# Mutating a minibinder against 4-carboxymuconolactone decarboxylase

The binder covered the N-terminal stretch of 4-carboxymuconolactone decarboxylase, a largely helical surface where hydrophobic side chains lay among charged ones. It met this surface mainly through its first and third helices.

Target: MASDRTREVMYMAEDRYQQGLEKLKELTLSGDENPTGEMDIGEGFKDIAPDLSKYVVEFAFGEIYSRPGLDNKQKVLTTITALVAQGKPQIEMHIKTGLNVGLTPDEIVGCIMHLIPYTGFPSVLNALTVAKKVFAERGVSVTLPDDN

Starting binder: SVTFESPEEQREFYRVFVKLTTRILKLAAIEYRRLLASKGASQAAIRQARRDTRLARRYRRLASRAYRRGEALPDDENEQILDFIIDFYRRLRQ

Predicted starting complex, target first:
Amino acid sequence: MASDRTREVMYMAEDRYQQGLEKLKELTLSGDENPTGEMDIGEGFKDIAPDLSKYVVEFAFGEIYSRPGLDNKQKVLTTITALVAQGKPQIEMHIKTGLNVGLTPDEIVGCIMHLIPYTGFPSVLNALTVAKKVFAERGVSVTLPDDN
Amino acid sequence: SVTFESPEEQREFYRVFVKLTTRILKLAAIEYRRLLASKGASQAAIRQARRDTRLARRYRRLASRAYRRGEALPDDENEQILDFIIDFYRRLRQ
């Protein structure tokens, strides 16, 4: 009796899928929008690839996003960096996630601007266009330097 | 009652308690803040999230102490923490 409940709890600690669901909830709970569905990119493909959501949830979020060493802000900045460099449209949902986990518009723009020497202007301009759109939608803005 | 065949088995048991109560504490605190910021949030939901946060913190403290000291908790405390963990995850999945 106690051993059954003990086994259940010990299993929960190793359940990558459950850990992934927890990480997704952690990444979405403070935002006005619900990016959980956006972050679980496999959910929209259950009719043709029913196990894609399982892979995304358990591996991307249950394992990779759950690794120790970096906090959620640092992980999101890392993801944004990779997507800017690759020119991927998925950057929008990660900018939203960044705001949800407490990155400021200044930090997000600073991250993107830092990439100019490494990715070139076109990738950065595309990323800034997306960031500007997200900031407008969220009613947030960067802190602009005074001319003084 | 919970019996351990070795000190390593006991250590792993409480390591898991610390791990899961830490995860619950994080999730419950986030939910509590979300509910407080939300208009029209259920008072029952707010009370539940606050209770979850307080219990997770308390149980993490108990589990951490048991882990550090190498001393098992009394059976009733082990059962309370097991029940809390199982109940929280069942509610999370709904």
């Amino acid at each position: 009796m106690a051993s059954d409940r003990t086994r259940e709890v010990m299993y929960m600690a190793e359940d990558r899928y459950q850990q992934g669901l927890e990480k997704l909830k952690e990444l979405t709970l403070s935002g006005d929008e619900n990016p959980t569905g956006e972050m679980d990119i496999g959910e929209g493909f259950k009719d043709i690839a029913p196990d894609l959501s399982k892979y995304v949830v358990e591996f991307a979020f249950g394992e990779i996003y759950s690794r120790p060493g970096l906090d959620n802000k640092q992980k999101v900045l890392t993801t944004i960096t990779a997507l800017v460099a690759q020119g991927k449209p998925q950057i929008e949902m990660h900018i939203k996630t960044g705001l949800n986990v407490g990155l400021t518009p200044d930090e997000i723009v600073g991250c993107i601007m830092h990439l100019i020497p490494y990715t070139g202007f076109p990738s950065v301009l595309n990323a800034l266009t997306v960031a500007k759109k997200v900031f407008a939608e969220r009613g947030v803005s960067v802190t602009l330097p005074d001319d003084n | 009652s919970v019996t351990f065949e070795s000190p390593e088995e006991q250590r792993e048991f409480y390591r898991v308690f610390v791990k899961l109560t830490t995860r619950i504490l994080k999730l419950a605190a986030i939910e509590y803040r979300r509910l407080l910021a939300s208009k029209g949030a259920s008072q029952a939901a707010i009370r539940q999230a606050r209770r979850d946060t307080r219990l997770a913190r308390r149980y993490r403290r108990l589990a951490s102490r048991a882990y550090r000291r190498g001393e098992a908790l009394p059976d009733d405390e082990n059962e309370q923490i097991l029940d809390f963990i199982i109940d929280f995850y069942r509610r999370l999945r709904q």

All structures and outcomes here came from computation, not measurement. Each variant was made from, and compared with, the best design so far, called the incumbent. Mutated residues always belonged to the binder, and their contact partners to the target.

## Isoleucine 30 to glutamate

Binder Ile30, in helix 1, packed against target Glu26 and Leu29. With glutamate there, the binder was predicted to bind less tightly. No reliable pose emerged, but a negative charge beside Glu26 was probably unfavorable.

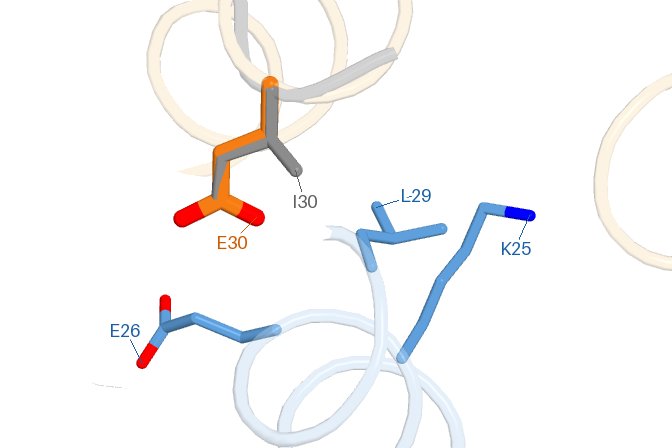
Isoleucine 30 to glutamate, overlaid on the earlier pose near target Lys25, Glu26 and Leu29, with the old side chain gray, the new one orange and target residues blue. Dashes in these pictures mark polar contacts in a single prediction; some don't hold up in repeat predictions, and the text doesn't count them.

## Tyrosine 89 to glutamate

Tyr89, in helix 3, lay against target Met12, Gln18 and Glu22 and hydrogen-bonded to Glu22. The variant underperformed the incumbent in the prediction, and its placement was uncertain. Glutamate likely sacrificed the ring's broad packing while setting one acid against another.

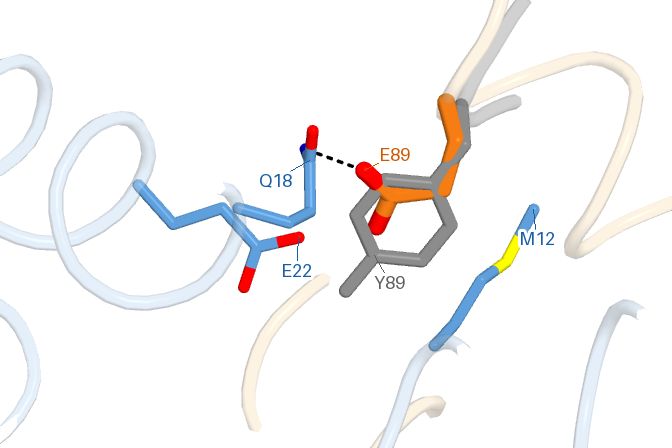
Tyrosine 89 to glutamate, with target Met12, Gln18 and Glu22.

## Serine 1 to asparagine, arginine 23 to lysine

Ser1, at the binder's tip, grazed target Ala2, while Arg23 in helix 1 packed on Gln19 and formed a salt bridge with Glu22. The pair was a predicted setback, with no dependable pose. Lysine keeps the charge but offers fewer hydrogen bonds than arginine, which may have mattered, although neither mutation was tested alone.

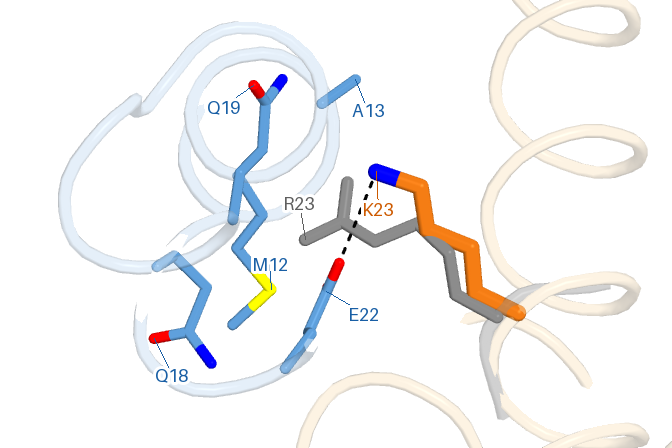
Arginine 23 to lysine, with target Met12, Ala13, Gln18, Gln19 and Glu22.

## Glutamate 31 to aspartate, aspartate 83 to leucine, arginine 93 to methionine

Glu31 in helix 1 brushed target Leu29. In helix 3, Asp83 paired with Arg5, and Arg93 hydrogen-bonded to Gln18. The modelled complex bound far less tightly than the incumbent's and had no trustworthy geometry. Replacing two polar partners with hydrophobic side chains was a plausible cause.

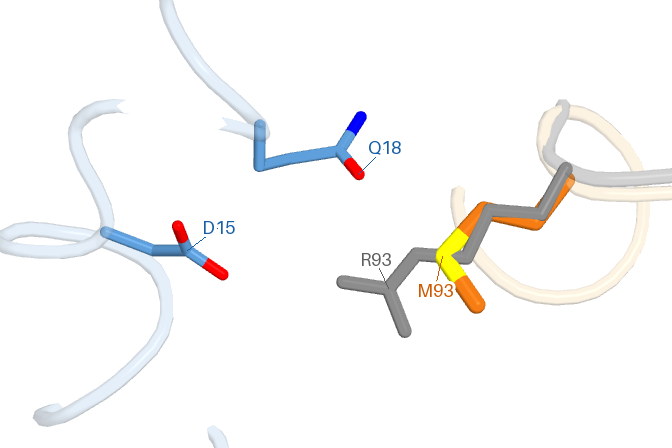
Arginine 93 to methionine, overlaid on the earlier pose near target Asp15 and Gln18.

## Alanine 37 to arginine, isoleucine 86 to arginine

Ala37 in helix 1 had no lasting target contact, whereas Ile86 in helix 3 packed on Arg5, Glu8 and Val9. With both arginines, the binder was predicted to bind far more tightly, and this variant became the incumbent.

Arg86 formed a salt bridge with target Glu8, while Arg37 only skimmed Leu29. The pose also shifted: binder Glu5 reached target Met1, and binder Glu9 packed on Ala2 and hydrogen-bonded to the Ser3 backbone. In exchange, binder Val16 and Lys19 lost contact with Ala13, and Leu20 with Val9. Complementing Glu8 probably favored this new seating.

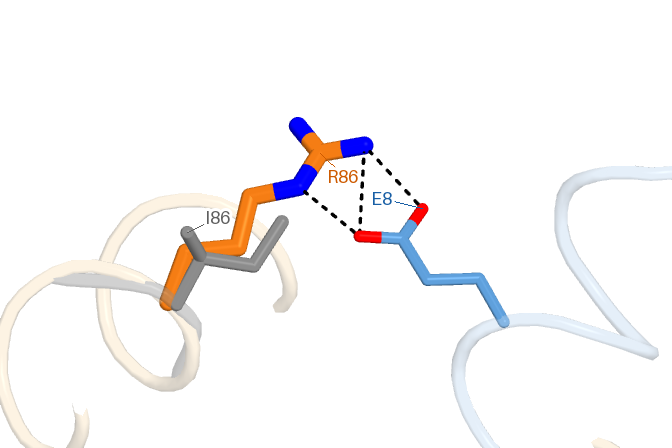
Isoleucine 86 to arginine beside target Glu8, with the old binder overlaid on the new pose.

## Phenylalanine 13 to tyrosine, arginine 23 to tyrosine, leucine 92 to arginine

Phe13 in helix 1 rested on target Arg5, Thr6 and Val9. Arg23 now engaged the Ala13 backbone as well as Glu22, and Leu92 in helix 3 packed on Leu21, Glu22 and Lys25. This set fell far below the incumbent in the prediction and could not be placed reliably. Losing the salt bridge, crowding a hydroxyl into a packed site or bringing positive charge near Lys25 could each have contributed.

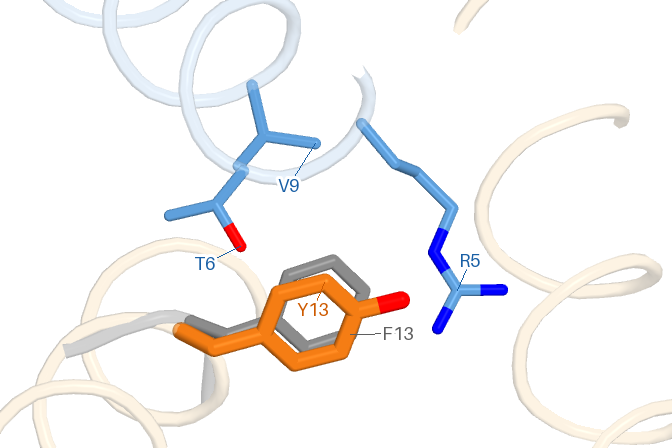
Phenylalanine 13 to tyrosine, overlaid on the earlier pose near target Arg5, Thr6 and Val9.

## Phenylalanine 4 to histidine, phenylalanine 13 to serine, arginine 23 to histidine

Phe4, in the N-terminal loop, lightly touched target Arg5 and Thr6, close to where Phe13 packed, while Arg23 held Ala13 and Glu22. The computed result was a large setback, without a settled pose. Serine probably could not fill the ring's space, nor short, mostly neutral histidine replace arginine, but their effects were inseparable.

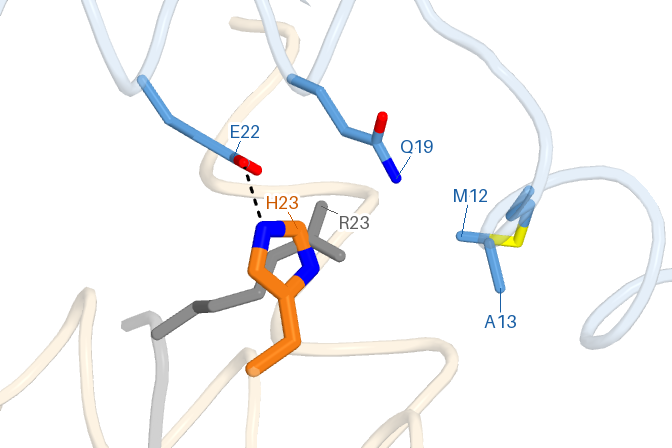
Arginine 23 to histidine, with target Met12, Ala13, Gln19 and Glu22.

## Leucine 20 to phenylalanine

Leu20, in helix 1, sat against target Met12 and Ala13. The variant complex was predicted to bind far less tightly than the incumbent's, and its arrangement was unresolved. Since both side chains are hydrophobic, the larger, rigid ring presumably fitted poorly.

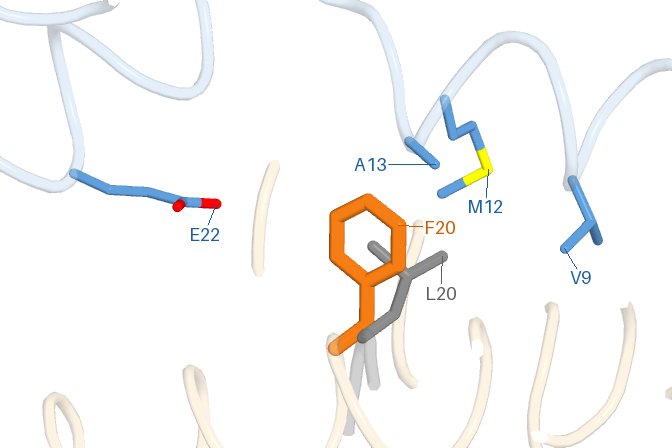
Leucine 20 to phenylalanine, with target Val9, Met12, Ala13 and Glu22.

## Valine 2 to leucine

Val2, in the N-terminal loop, packed on target Arg5. With leucine, the modelled binder appeared to bind about as tightly, so the incumbent stayed. Leu2 additionally reached Ala2, but binder Asp75 lost its salt bridge with Arg5, perhaps offsetting the gain.

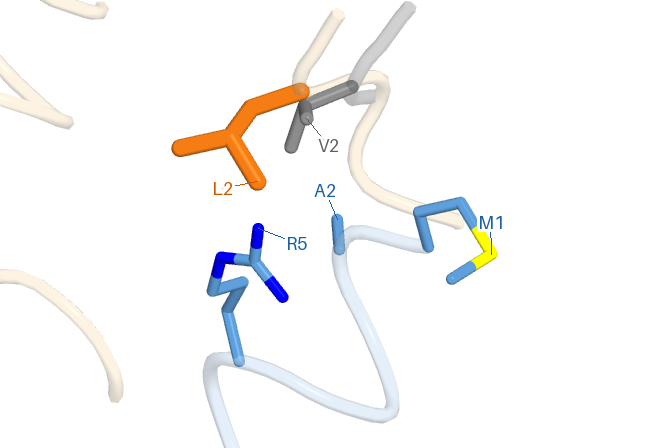
Valine 2 to leucine, with target Met1, Ala2 and Arg5.

## Isoleucine 30 to methionine

In the incumbent, Ile30 packed on target Leu29. The methionine variant roughly matched it in the prediction and was not kept. Met30 leaned on Glu26 instead, and salt bridges appeared from binder Lys19 to target Glu14 and binder Glu31 to target Lys25. The site seemed to tolerate another uncharged side chain better than it had an acid.

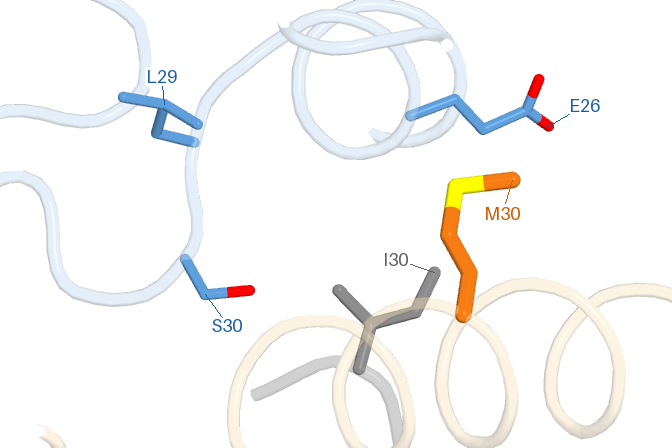
Isoleucine 30 to methionine, with target Glu26, Leu29 and Ser30.

## Arginine 37 to alanine

Arg37 made only glancing contact with target Leu29. Restoring alanine was predicted to be roughly neutral, and the incumbent kept its arginine. Ala37 again had no persistent contact. This reversion isolated Arg86 as the likely source of the earlier large gain.

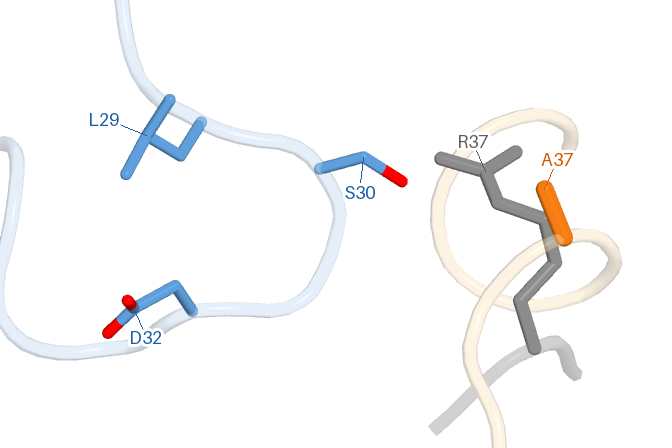
Arginine 37 to alanine, with target Leu29, Ser30 and Asp32.

## Glutamate 9 to phenylalanine, asparagine 78 to alanine

Binder Glu9, in helix 1, packed on target Ala2 and Thr6 and hydrogen-bonded to Ser3 and Thr6. Asn78 in helix 3 scarcely reached Arg5. The complex was expected to bind far less tightly than the incumbent's, and no convincing pose was found. Phenylalanine cannot make those hydrogen bonds, so it was the likelier cause, though untested alone.

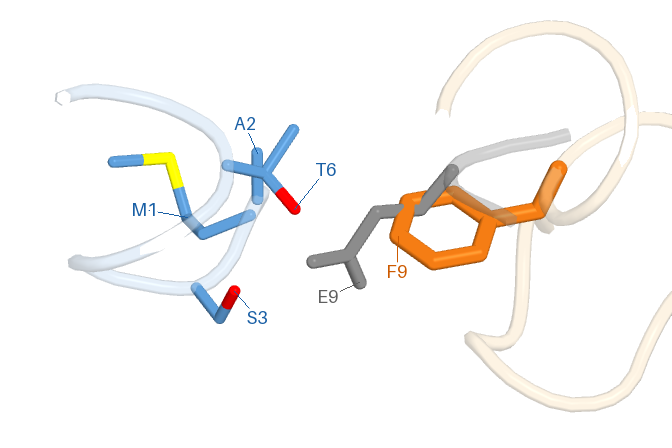
Glutamate 9 to phenylalanine, overlaid on the earlier pose near target Met1, Ala2, Ser3 and Thr6.

## Valine 16 to lysine, leucine 20 to glutamate, arginine 86 to glutamine

In helix 1, Val16 covered target Val9 and Met10, and Leu20 covered Met12 and Ala13. Arg86 paired with Glu8. With these mutations, the binder was predicted to bind far less tightly, and its position was indeterminate. Two charges on a hydrophobic patch and the loss of a salt bridge were all plausible penalties.

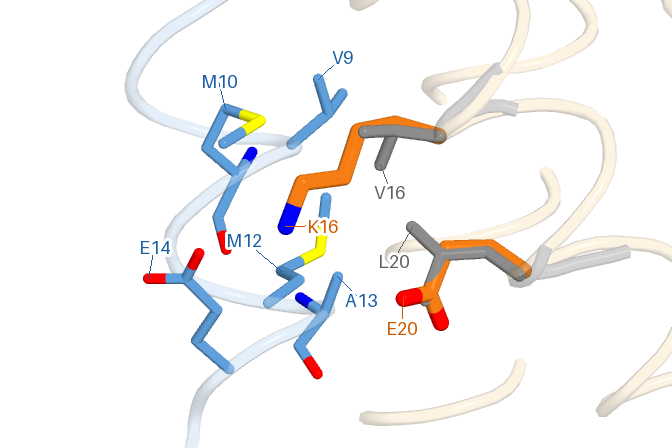
Valine 16 to lysine and leucine 20 to glutamate, overlaid on the earlier pose near target Val9, Met10, Met12, Ala13 and Glu14.

## Arginine 34 to tyrosine

Arg34, in helix 1, packed on target Leu29. The variant outperformed the incumbent in the prediction and replaced it. Tyr34 retained that contact, and binder Glu31 gained packing on Leu29 and a salt bridge with Lys25, while binder Arg93 lost its hydrogen bond to Gln18. An aromatic ring probably suited the leucine better than a flexible, charged chain.

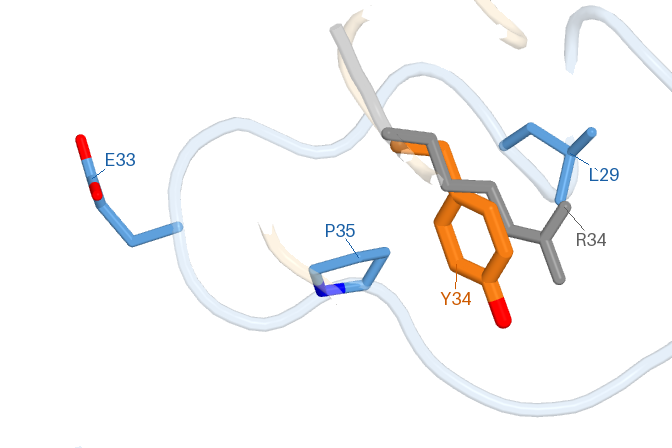
Arginine 34 to tyrosine, with target Leu29, Glu33 and Pro35.

## Phenylalanine 17 to asparagine, leucine 27 to threonine, isoleucine 85 to valine

In helix 1, Phe17 packed on target Val9, and Leu27 on Glu22, Lys25 and Glu26. Ile85 in helix 3 touched Met12. The set was a predicted improvement and became the incumbent.

Asn17 hardly reached Val9, Thr27 kept only Lys25, and Val85 stayed on Met12. Elsewhere, binder Thr3 gained a backbone hydrogen bond to target Arg5, and binder Arg23 packed on Glu22. Smaller side chains may have let the helices settle, but the contacts did not clearly explain the gain or single out one mutation.

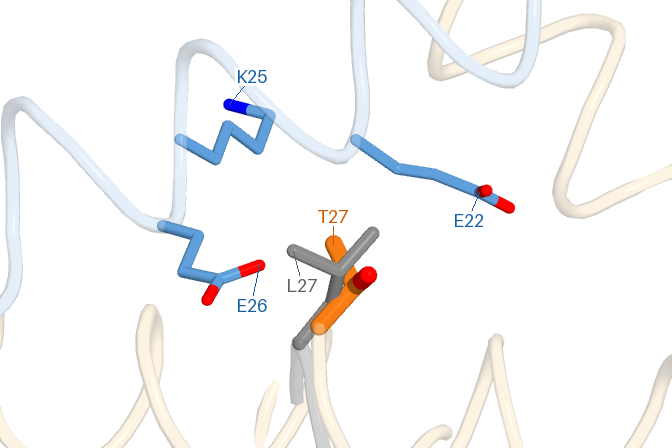
Leucine 27 to threonine, with target Glu22, Lys25 and Glu26.

## The resulting design

This last variant was the best overall, predicted to be far better than the start, with a confidently modelled interface. It carried Asn17, Thr27, Tyr34, Arg37, Val85 and Arg86.

Final binder: SVTFESPEEQREFYRVNVKLTTRILKTAAIEYRYLLRSKGASQAAIRQARRDTRLARRYRRLASRAYRRGEALPDDENEQILDFVRDFYRRLRQ

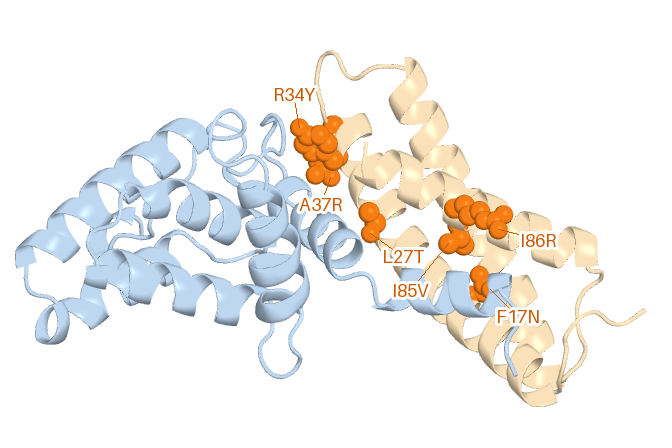
The final complex, with the target pale blue, the binder pale orange and side chains differing from the start as orange spheres.

## What the target wanted from a binder

The predictions favored a hydrophobic center, with binder Phe13, Val16, Leu20 and Val85 over the target surface around Val9, Met10, Met12 and Ala13. Further along, they favored a tyrosine at binder position 34 and an uncharged side chain at 30, beside target Leu29.

Around this packing, they favored complementary polar groups, most clearly binder Arg86 opposite target Glu8. The final model also paired binder Arg23 and Tyr89 with Glu22, binder Asp75 and Glu79 with Arg5, and binder Glu9 with Ser3 and Thr6. Binder positions 2 and 37 tolerated the alternatives tried.

The predictions disfavored acids at binder positions 30 and 89, which faced target glutamates, and a bulky ring at 20. On the less certain evidence of combined mutations, they also disfavored charging the hydrophobic center or replacing binder Glu9, Phe13 or Arg23.